# Refining a minibinder against a PsbP C-terminal domain-containing protein

The target is a PsbP C-terminal domain-containing protein from Myxococcota, possibly a single domain of it.

Target sequence: MRWRLGTWLFLSLITMGCATTGTLQSGVYRGTQTSYQIGSLGPDWTPVTVNQQNDLAWHNETKDAVMHVDSDCDPGLDIPLTALRSHLMIGFTEREVIDEEVVPMDGREALRTHFTAKLDGVPRDILLQILKKDDCVYDFGLITPAGPSFDQALVDFEGMLAGFTTTVSPQ

Starting binder sequence: DDRFDRRRFMRLLVLIAILLNGDGDGVDPDELFELFTFYYNNGDDDDYDDFYRYFLRLIRRRRRRD

Predicted complex (target, then binder):
Amino acid sequence: MRWRLGTWLFLSLITMGCATTGTLQSGVYRGTQTSYQIGSLGPDWTPVTVNQQNDLAWHNETKDAVMHVDSDCDPGLDIPLTALRSHLMIGFTEREVIDEEVVPMDGREALRTHFTAKLDGVPRDILLQILKKDDCVYDFGLITPAGPSFDQALVDFEGMLAGFTTTVSPQ
Amino acid sequence: DDRFDRRRFMRLLVLIAILLNGDGDGVDPDELFELFTFYYNNGDDDDYDDFYRYFLRLIRRRRRRD
């Protein structure tokens, strides 16, 4: 009985720490797989780090919003942009696509999808933008409550996106 | 190997956890990833919806403890 409970506890404690090894300095993210510049977010966006493989994430308490940038260079992700988008939507219920379009981004085409879904019975606005470039996938996301928070946070999200470009890492 | 790529979705779940908890403290991403992997590999759409509701309850409980 005792050693069976101890086995459970040990199995649940194996993984920890910040898996993200990249840093953001003066608008330039330098990670192990990718390096890129982003635009200015504006005031009141607080960087957030969790035990995950996110490149960059921020929370804005005033606008009740979160946004992130992630990158992944796994060859298994070389699938159509619409499939990449669908994989991110599968976890939401009561989804309604508001708008979806292909947009130019950093010399390529990105898929931009705005949809609503409910989280805990509360409608949320979700904006995804997905870019494939140089054998990597870049995910950009913004989540707010439905309503005026989205339009307010969108300005900052667009500012961040507008300055995005991949950079050459000497390493 | 044509399976749903769970990594990108799990990163989005962390973003949702930040929104619901403020900064994501008390979220165990490896526990969430193991639970998601179990439901995804062994379930259908209904099982996934149950996992998602469980995830939301877990996040709310951790938030209240602080």

All structures and binding effects here are computed estimates that only experiments could confirm.

## Trial 1

The binder receives serine in place of Asp5 and lysine in place of Arg7, both in helix 1, and tyrosine in place of Arg60 in helix 3. The starting design cannot be placed reliably on the target, so the old residues have no known partners.

What these substitutions do, basically, is leave predicted binding about as it was. Ser5 hydrogen-bonds to the target's His87, Lys7 grazes its Asp72, and Tyr60 finds no lasting partner. The starting design remains the parent, the best design so far, on which the next trial builds.

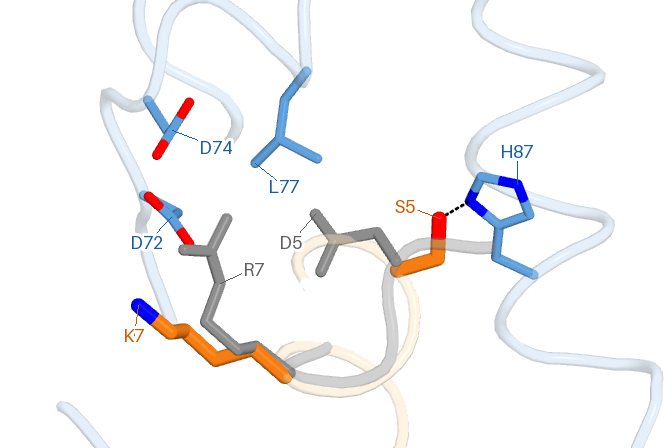
Lysine in place of Arg7 and serine in place of Asp5 near target Asp72, Asp74, Leu77 and His87, with old side chains gray, new ones orange and target residues blue. Each close-up shows one of several predicted models, with close polar atoms joined by dashes; only those that persist from model to model count as bonds in the text.

## Trial 2

Helix 1 takes lysine in place of Arg11, whose partners are likewise unknown.

Once this lysine is introduced, the design becomes a tighter binder in the predictions. Lys11 forms a salt bridge with the target's Asp70 and lies against its Gln53, hydrogen-bonding to that residue's backbone. Both side chains are positive, so lysine's slimmer tip may simply fit this polar patch better. The variant becomes the parent.

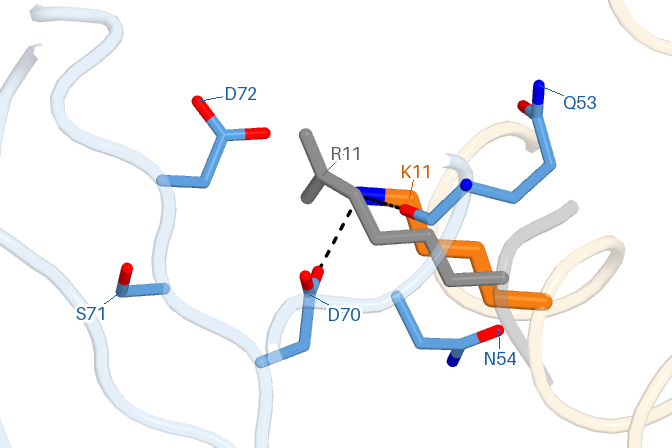
Lysine in place of Arg11, with target Gln53, Asn54, Asp70, Ser71 and Asp72.

## Trial 3

Helix 3 takes glutamate in place of Asp49, which has no consistent contact with the target.

Next to the parent, this variant is predicted to bind worse. Glu49 also stays clear, but the binder settles differently, giving up contacts with the target's Leu119, Ile143 and Thr144 while gaining one with Arg124. The effect is presumably indirect, and the substitution is dropped.

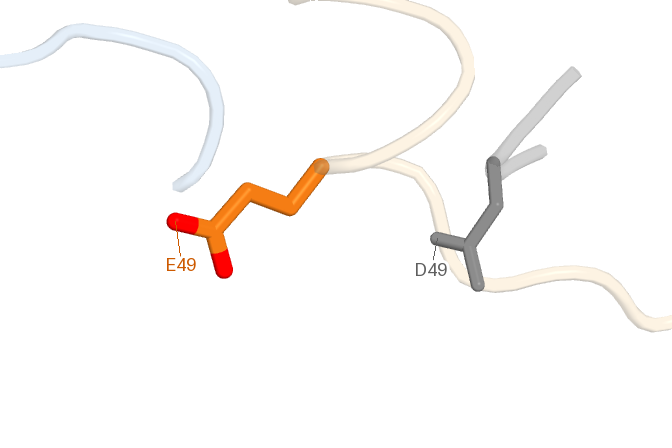
Glutamate in place of Asp49, with the old binder laid onto the new pose and no target residue near enough to draw.

## Trial 4

This trial puts histidine in place of Arg8 in helix 1. The arginine lies against the target's Leu77, Leu84 and Leu88, hydrogen-bonds to the Leu84 backbone and forms a salt bridge with Asp139.

If I had to sum up the predicted effect in a word, it'd be worse, and by a wide margin. The variant has no dependable placement. Histidine is shorter and mostly uncharged, so it probably cannot reach past the leucines and pair with the aspartate. Arg8 stays.

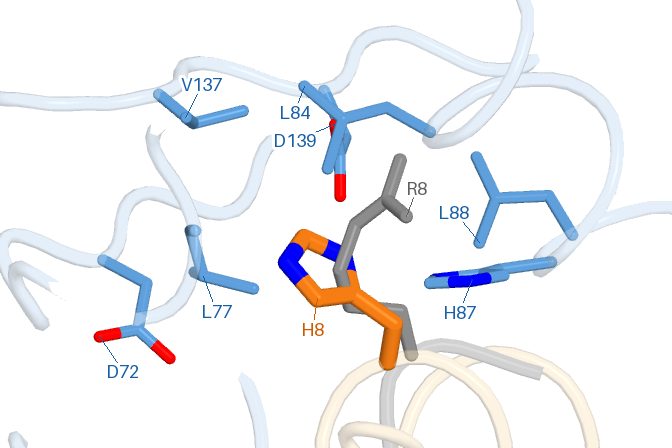
Histidine in place of Arg8, with target Asp72, Leu77, Leu84, His87, Leu88, Val137 and Asp139.

## Trial 5

The loop after helix 1 takes lysine in place of Gly22, which only brushes the target's His59.

What the lysine does is leave computed binding roughly unchanged. It forms a salt bridge with the target's Asp64, and the binder repositions, gaining contact with Asp74 but losing Leu128 and Thr144. These changes may cancel out. The parent stands.

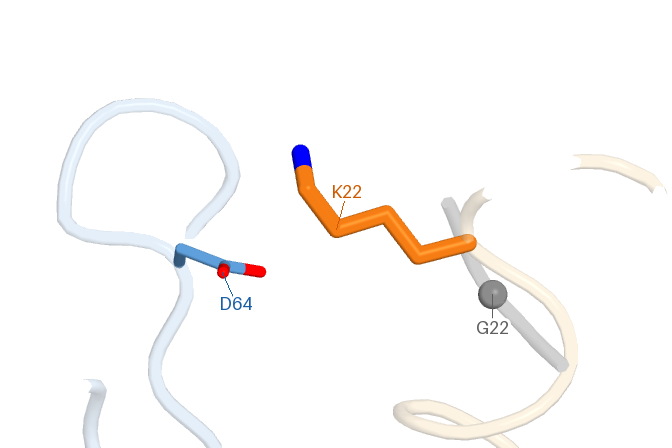
Lysine in place of Gly22 beside target Asp64, with the old binder laid onto the new pose.

## Trial 6

The same loop takes threonine in place of Gly24, which has no regular partner on the target.

Once threonine is introduced, the design becomes a weaker predicted binder, and its position on the target is uncertain. Glycine allows backbone bends that a branched residue resists, and this loop may need one. Gly24 is retained.

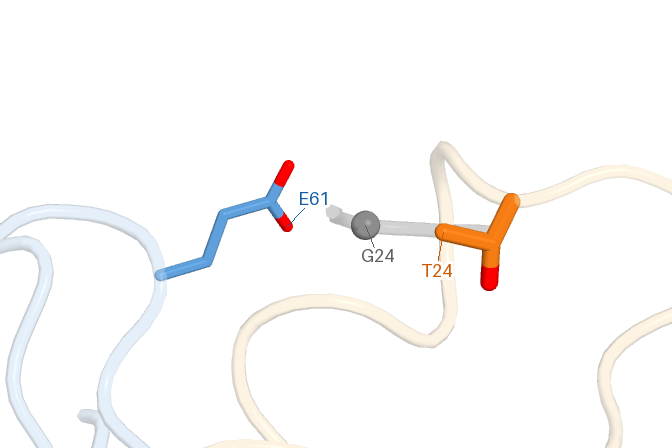
Threonine in place of Gly24 near target Glu61, with the variant laid onto the earlier design's pose.

## Trial 7

The binder receives tyrosine in place of Arg7 in helix 1 and glutamine in place of Tyr40 in a loop. Arg7 skims the target's Asp72 and Asp74, and Tyr40 skims its Gln53.

Next to the parent, the variant is expected to bind worse, and it cannot be positioned with confidence. Removing a positive charge near the aspartates could matter, as could losing the ring at position 40, but the trial cannot separate them. Neither substitution is kept.

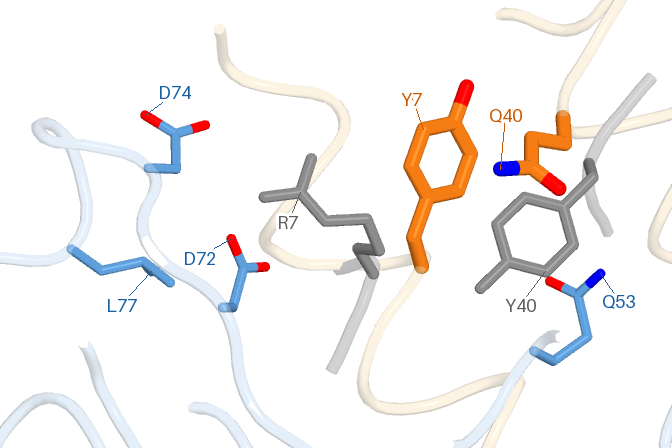
Glutamine in place of Tyr40 and tyrosine in place of Arg7 near target Gln53, Asp72, Asp74 and Leu77, with the variant laid onto the earlier design's pose.

## Trial 8

Helix 1 takes leucine in place of Asp5 and isoleucine in place of Leu15, while helix 3 takes phenylalanine in place of Tyr52. On the target, Asp5 grazes Leu77 and His87, Leu15 rests against Val66, His68 and Ile143, and Tyr52 brushes Gly91 and Leu119.

In a word, the prediction is better. The binder reseats itself, with Leu5 against the target's Ile79 and His87, Phe52 more firmly on Gly91 and Leu119, and Ile15 keeping Val66 and His68 but not Ile143. Removing a charge and a hydroxyl from beside nonpolar surfaces plausibly helps, though no single substitution can be credited. All three enter the parent.

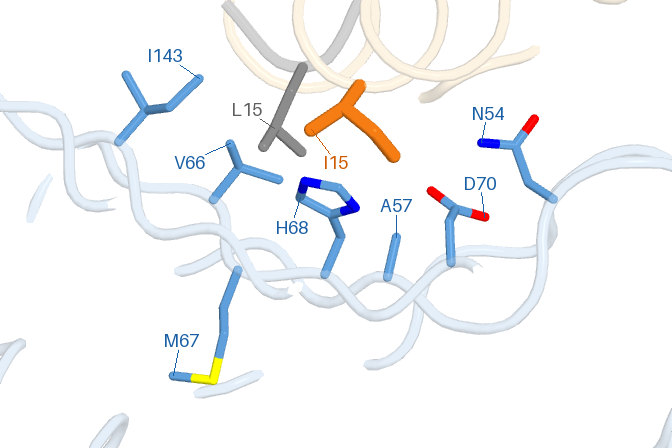
Isoleucine in place of Leu15, with target Asn54, Ala57, Val66, Met67, His68, Asp70 and Ile143.

## Trial 9

Helix 1 takes methionine in place of Leu12, which sits against the target's Leu88.

What methionine does is boost predicted binding greatly. Met12 touches the same leucine, while the binder loses a backbone hydrogen bond from Leu5 to the target's His87 and the contact of Arg8 with its Val137. The contacts do not explain the gain, though a flexible, unbranched chain may fit this nonpolar spot more comfortably. Met12 is carried forward.

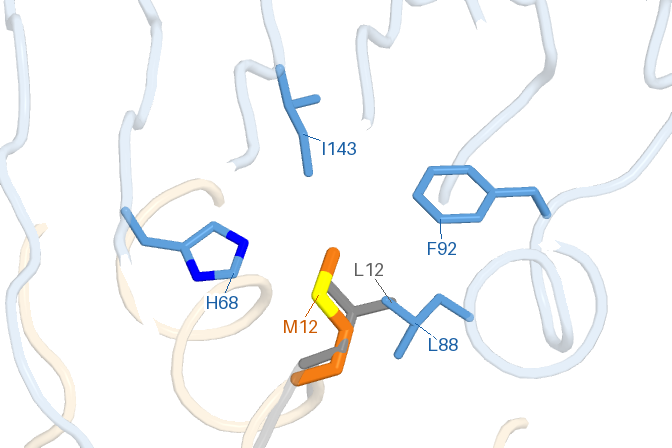
Methionine in place of Leu12, with target His68, Leu88, Phe92 and Ile143.

## Trial 10

The new parent receives lysine in place of Gly22, a loop residue now in light contact with the target's Val48 and His59.

Once it is introduced, the design becomes a far weaker binder by computation. Lys22 again pairs with the target's Asp64. Despite some gains elsewhere, the binder's Pro29, Asp30 and Phe52 lose contacts with the target's Asn51, Gln53 and Leu119, respectively. A substitution tolerated earlier may disturb the loop in this differently seated parent. It is discarded.

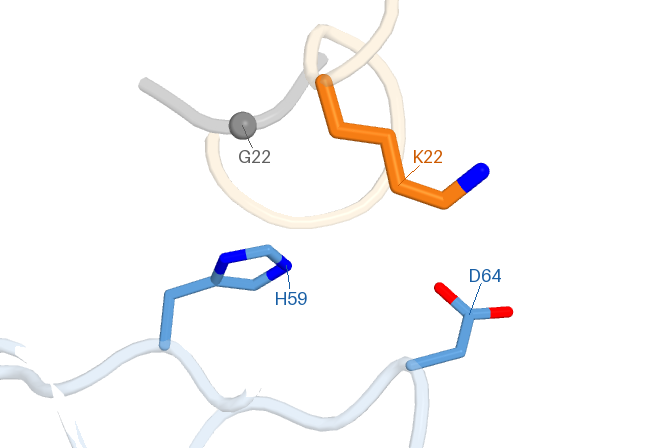
Lysine in place of Gly22, with target His59 and Asp64.

## Trial 11

The binder receives asparagine in place of Asp1 at its tip and valine in place of Leu19 in helix 1. Asp1 touches the target's Ile79 and sits near the like-charged Asp74. Leu19 contacts the target's Ala65, Val66, Arg124 and Ile143.

Next to the parent, this variant is predicted to bind better. Asn1 keeps Ile79 without the repulsion, and Val19 nestles among the target's Val66, Leu119 and Ile143. The binder's Ile16 now reaches Phe92, and its Leu20 reaches Leu119 and Asp120. Charge relief, a closer fit around the smaller valine, or both could be responsible. Both substitutions are kept.

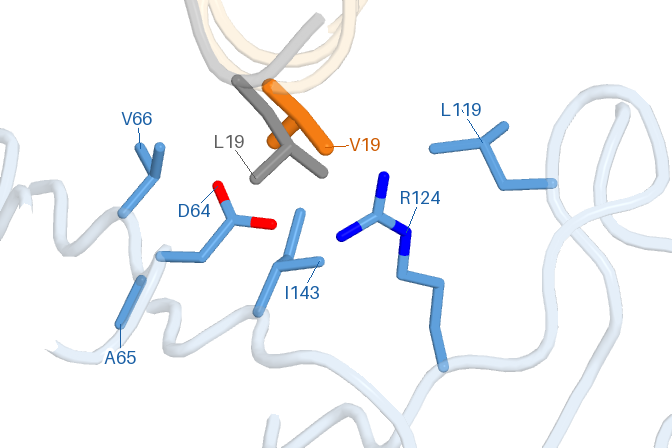
Valine in place of Leu19, with target Asp64, Ala65, Val66, Leu119, Arg124 and Ile143.

## Trial 12

Helix 1 takes histidine in place of Arg8 and phenylalanine in place of Val19, and helix 3 takes proline in place of Arg63. On the target, Arg8 engages Leu84, Leu88 and Asp139, Val19 meets Val66, Leu119 and Ile143, and Arg63 grazes Asp120.

Summed up briefly, the prediction is much worse, with no trustworthy arrangement of the complex. His8 alone was very costly in trial 4 and could suffice here. Phenylalanine might also crowd the site and proline disrupt the helix, but neither is tested separately. The parent is unchanged.

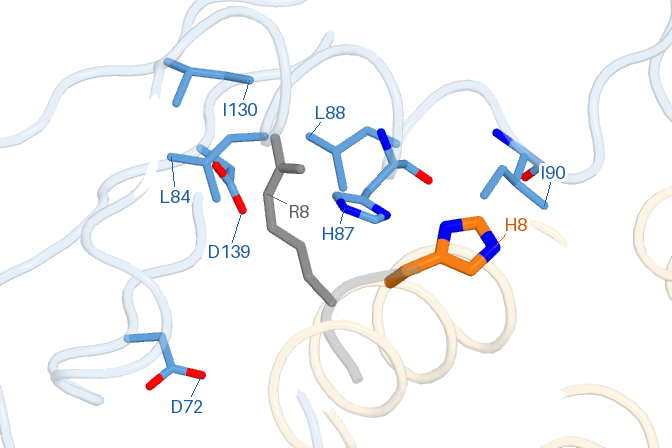
Histidine in place of Arg8, with target Asp72, Leu84, His87, Leu88, Ile90, Ile130 and Asp139.

## Trial 13

Helix 1 takes leucine in place of Met10, which makes no sustained contact with the target.

What leucine does here is sharply reduce predicted binding. Leu10 has no partner either. The binder's Phe9 loses the target's His87, while other contacts appear, including a salt bridge from Arg7 to the target's Asp72. These changes do not account for so large a drop. Met10 stays.

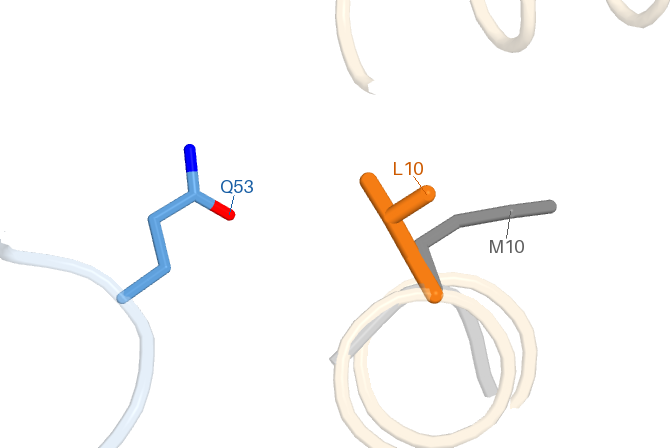
Leucine in place of Met10, with target Gln53.

## Trial 14

The loop receives lysine in place of Gly22, which in this parent has no persistent target partner.

With the lysine introduced, the design becomes a much weaker predicted binder. Lys22 touches the target's His59 and pairs with Asp64, while the binder's Ile16 loses the target's Phe92. An exposed salt bridge often contributes little because water competes for both charges, and here it may not repay the loss of glycine's flexibility. The parent stands.

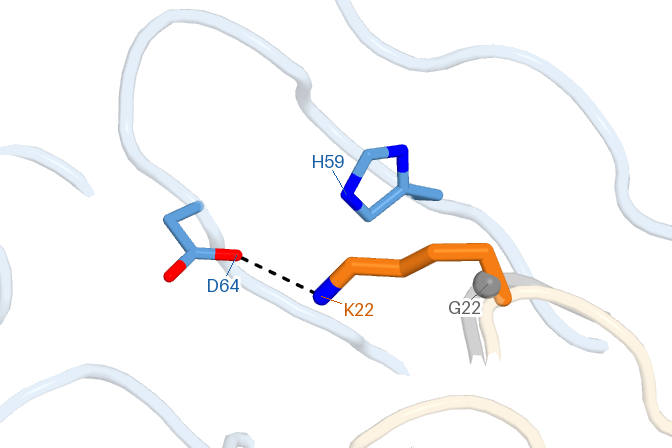
Lysine in place of Gly22, beside target His59 and Asp64.

## Trial 15

The binder receives glutamate in place of Arg3 in helix 1 and methionine in place of Phe52 in helix 3. Arg3 stays off the target, while Phe52 lies against its Gly91 and Leu119.

Next to the parent, the variant is expected to bind about equally well. Glu3 remains uninvolved, and Met52 keeps Gly91 but not Leu119. The binder's Met12 takes over the target's Phe92 from Ile16, and its Tyr48 gains a hydrogen bond to His87, which may offset the losses. Neither substitution is adopted.

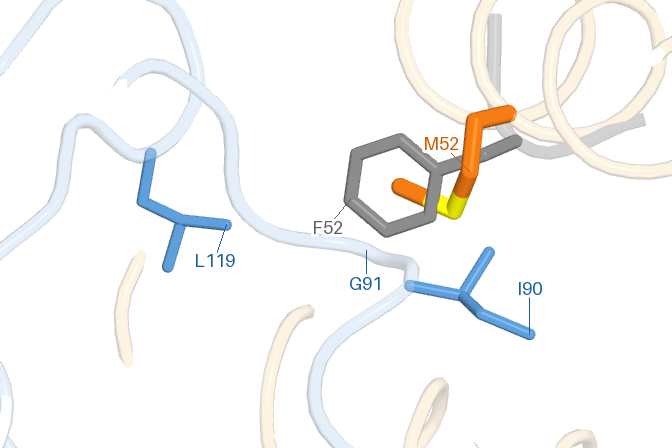
Methionine in place of Phe52, with target Ile90, Gly91 and Leu119.

## Trial 16

This trial puts arginine in place of Asp2 in helix 1 and lysine in place of Gly22 in the loop. Neither old residue holds on to the target.

If I had to sum up the computed result, it'd be far worse. Arg2 finds no partner, and Lys22 pairs with the target's Asp64. The binder's Pro29 and Asp30 let go of the target's Gln53, and Ile16 leaves Phe92. Lys22 alone did comparable harm in trial 14, so Arg2 need not be at fault. Both are dropped.

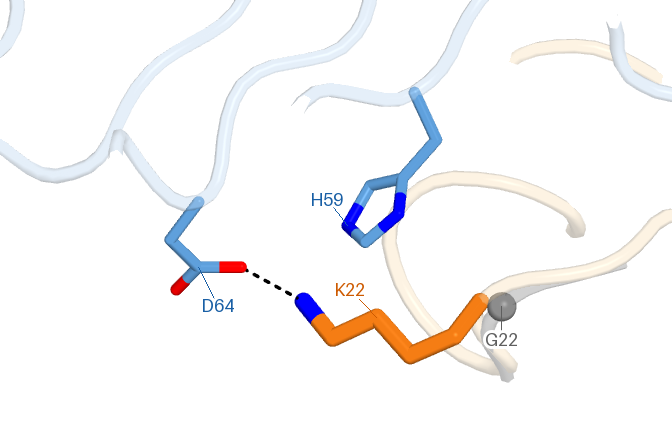
Lysine in place of Gly22, near target His59 and Asp64.

## Trial 17

The binder receives lysine in place of Gly22 in the loop and glutamate in place of Asp49 in helix 3. Gly22 has no stable partner, and Asp49 just reaches the target's Ile90 and Gly91.

What the pair does is reduce predicted binding. Lys22 meets the target's His59 and Asp64, Glu49 leans on its Ile90, and the binder's Tyr48 hydrogen-bonds to His87. These added contacts do not explain the decline, although each substitution has been unfavorable on its own. The parent is retained.

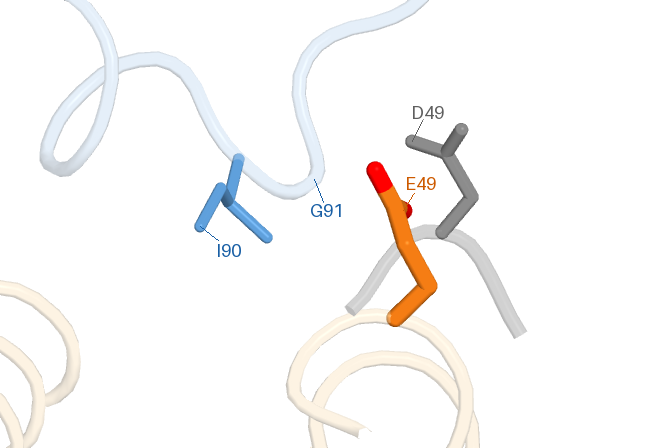
Glutamate in place of Asp49, with target Ile90 and Gly91.

## Trial 18

Helix 1 takes isoleucine in place of Ala17, and helix 3 takes glutamate in place of Arg57. Neither old residue is in regular contact with the target.

Once these are introduced, the design becomes a far weaker binder in the model. The new residues also stay off the target, yet the binder's Pro29 and Asp30 lose the target's Gln53, and Ile16 cedes Phe92 to Met12. Added bulk or reversed charge may alter how the binder's helices sit together, but the cause is unresolved. Neither is kept.

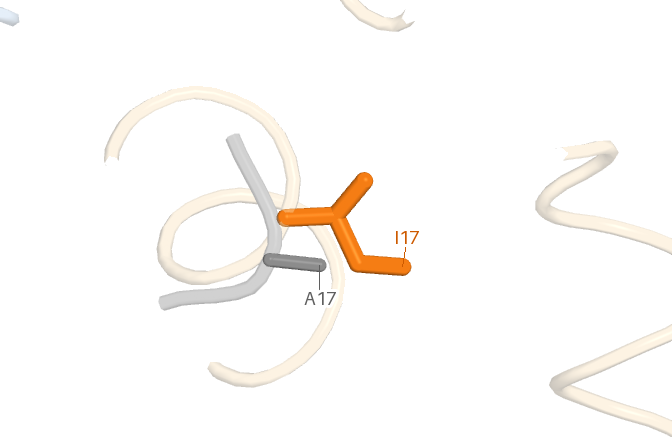
Isoleucine in place of Ala17, with no target residue close enough to draw.

## The best design

The best design is the parent from trial 11, carrying Asn1, Leu5, Lys11, Met12, Ile15, Val19 and Phe52. It is predicted to bind far better than the starting design, with a confidently modelled interface.

Final binder sequence: NDRFLRRRFMKMLVIIAIVLNGDGDGVDPDELFELFTFYYNNGDDDDYDDFFRYFLRLIRRRRRRD

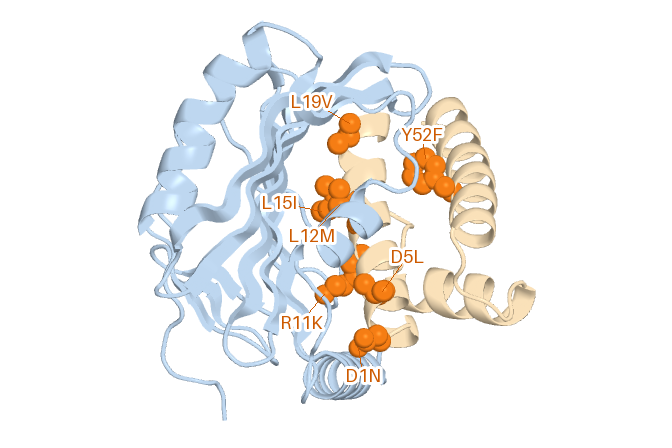
The final complex, with the target pale blue, the binder pale orange and side chains that differ from the start as orange spheres.

## What this target wants from a binder

The predictions favor a largely nonpolar face on helix 1, anchored by positive charges. Binder position 8 suits arginine, long enough to run past the target's Leu84 and Leu88 and pair with Asp139. Position 11 suits lysine, which in the final design pairs with the target's Asp72 and hydrogen-bonds to the backbones of Gln53 and Ser71.

Among the nonpolar positions, the clearest preference is methionine at 12, against the target's Leu88. The binder's Phe4, Leu5 and Phe9 cover the region around the target's Leu77, Ile79, His87 and Ile90. Farther along, its Ile15, Ile16, Ile18, Val19 and Leu20 cover the target's Val66, His68, Phe92, Leu119 and Ile143. A neutral residue at position 1, leucine at 5, isoleucine at 15, valine at 19 and phenylalanine at 52 are favored only as parts of combined substitutions.

The other helices add support. The binder's Pro29 and Asp30 hold the target's Gln53, its Tyr48 and Phe52 lie along His87, Ile90, Gly91 and Leu119, and its Arg60 pairs with Asp120.

The predictions argue against histidine at binder position 8, glutamate at 49, and giving up the loop glycines for lysine at 22 or threonine at 24. A new salt bridge is no guarantee of progress: Lys22 always reaches the target's Asp64 and never improves predicted binding. Nor is a residue outside the interface necessarily free to change, as leucine in place of Met10 shows.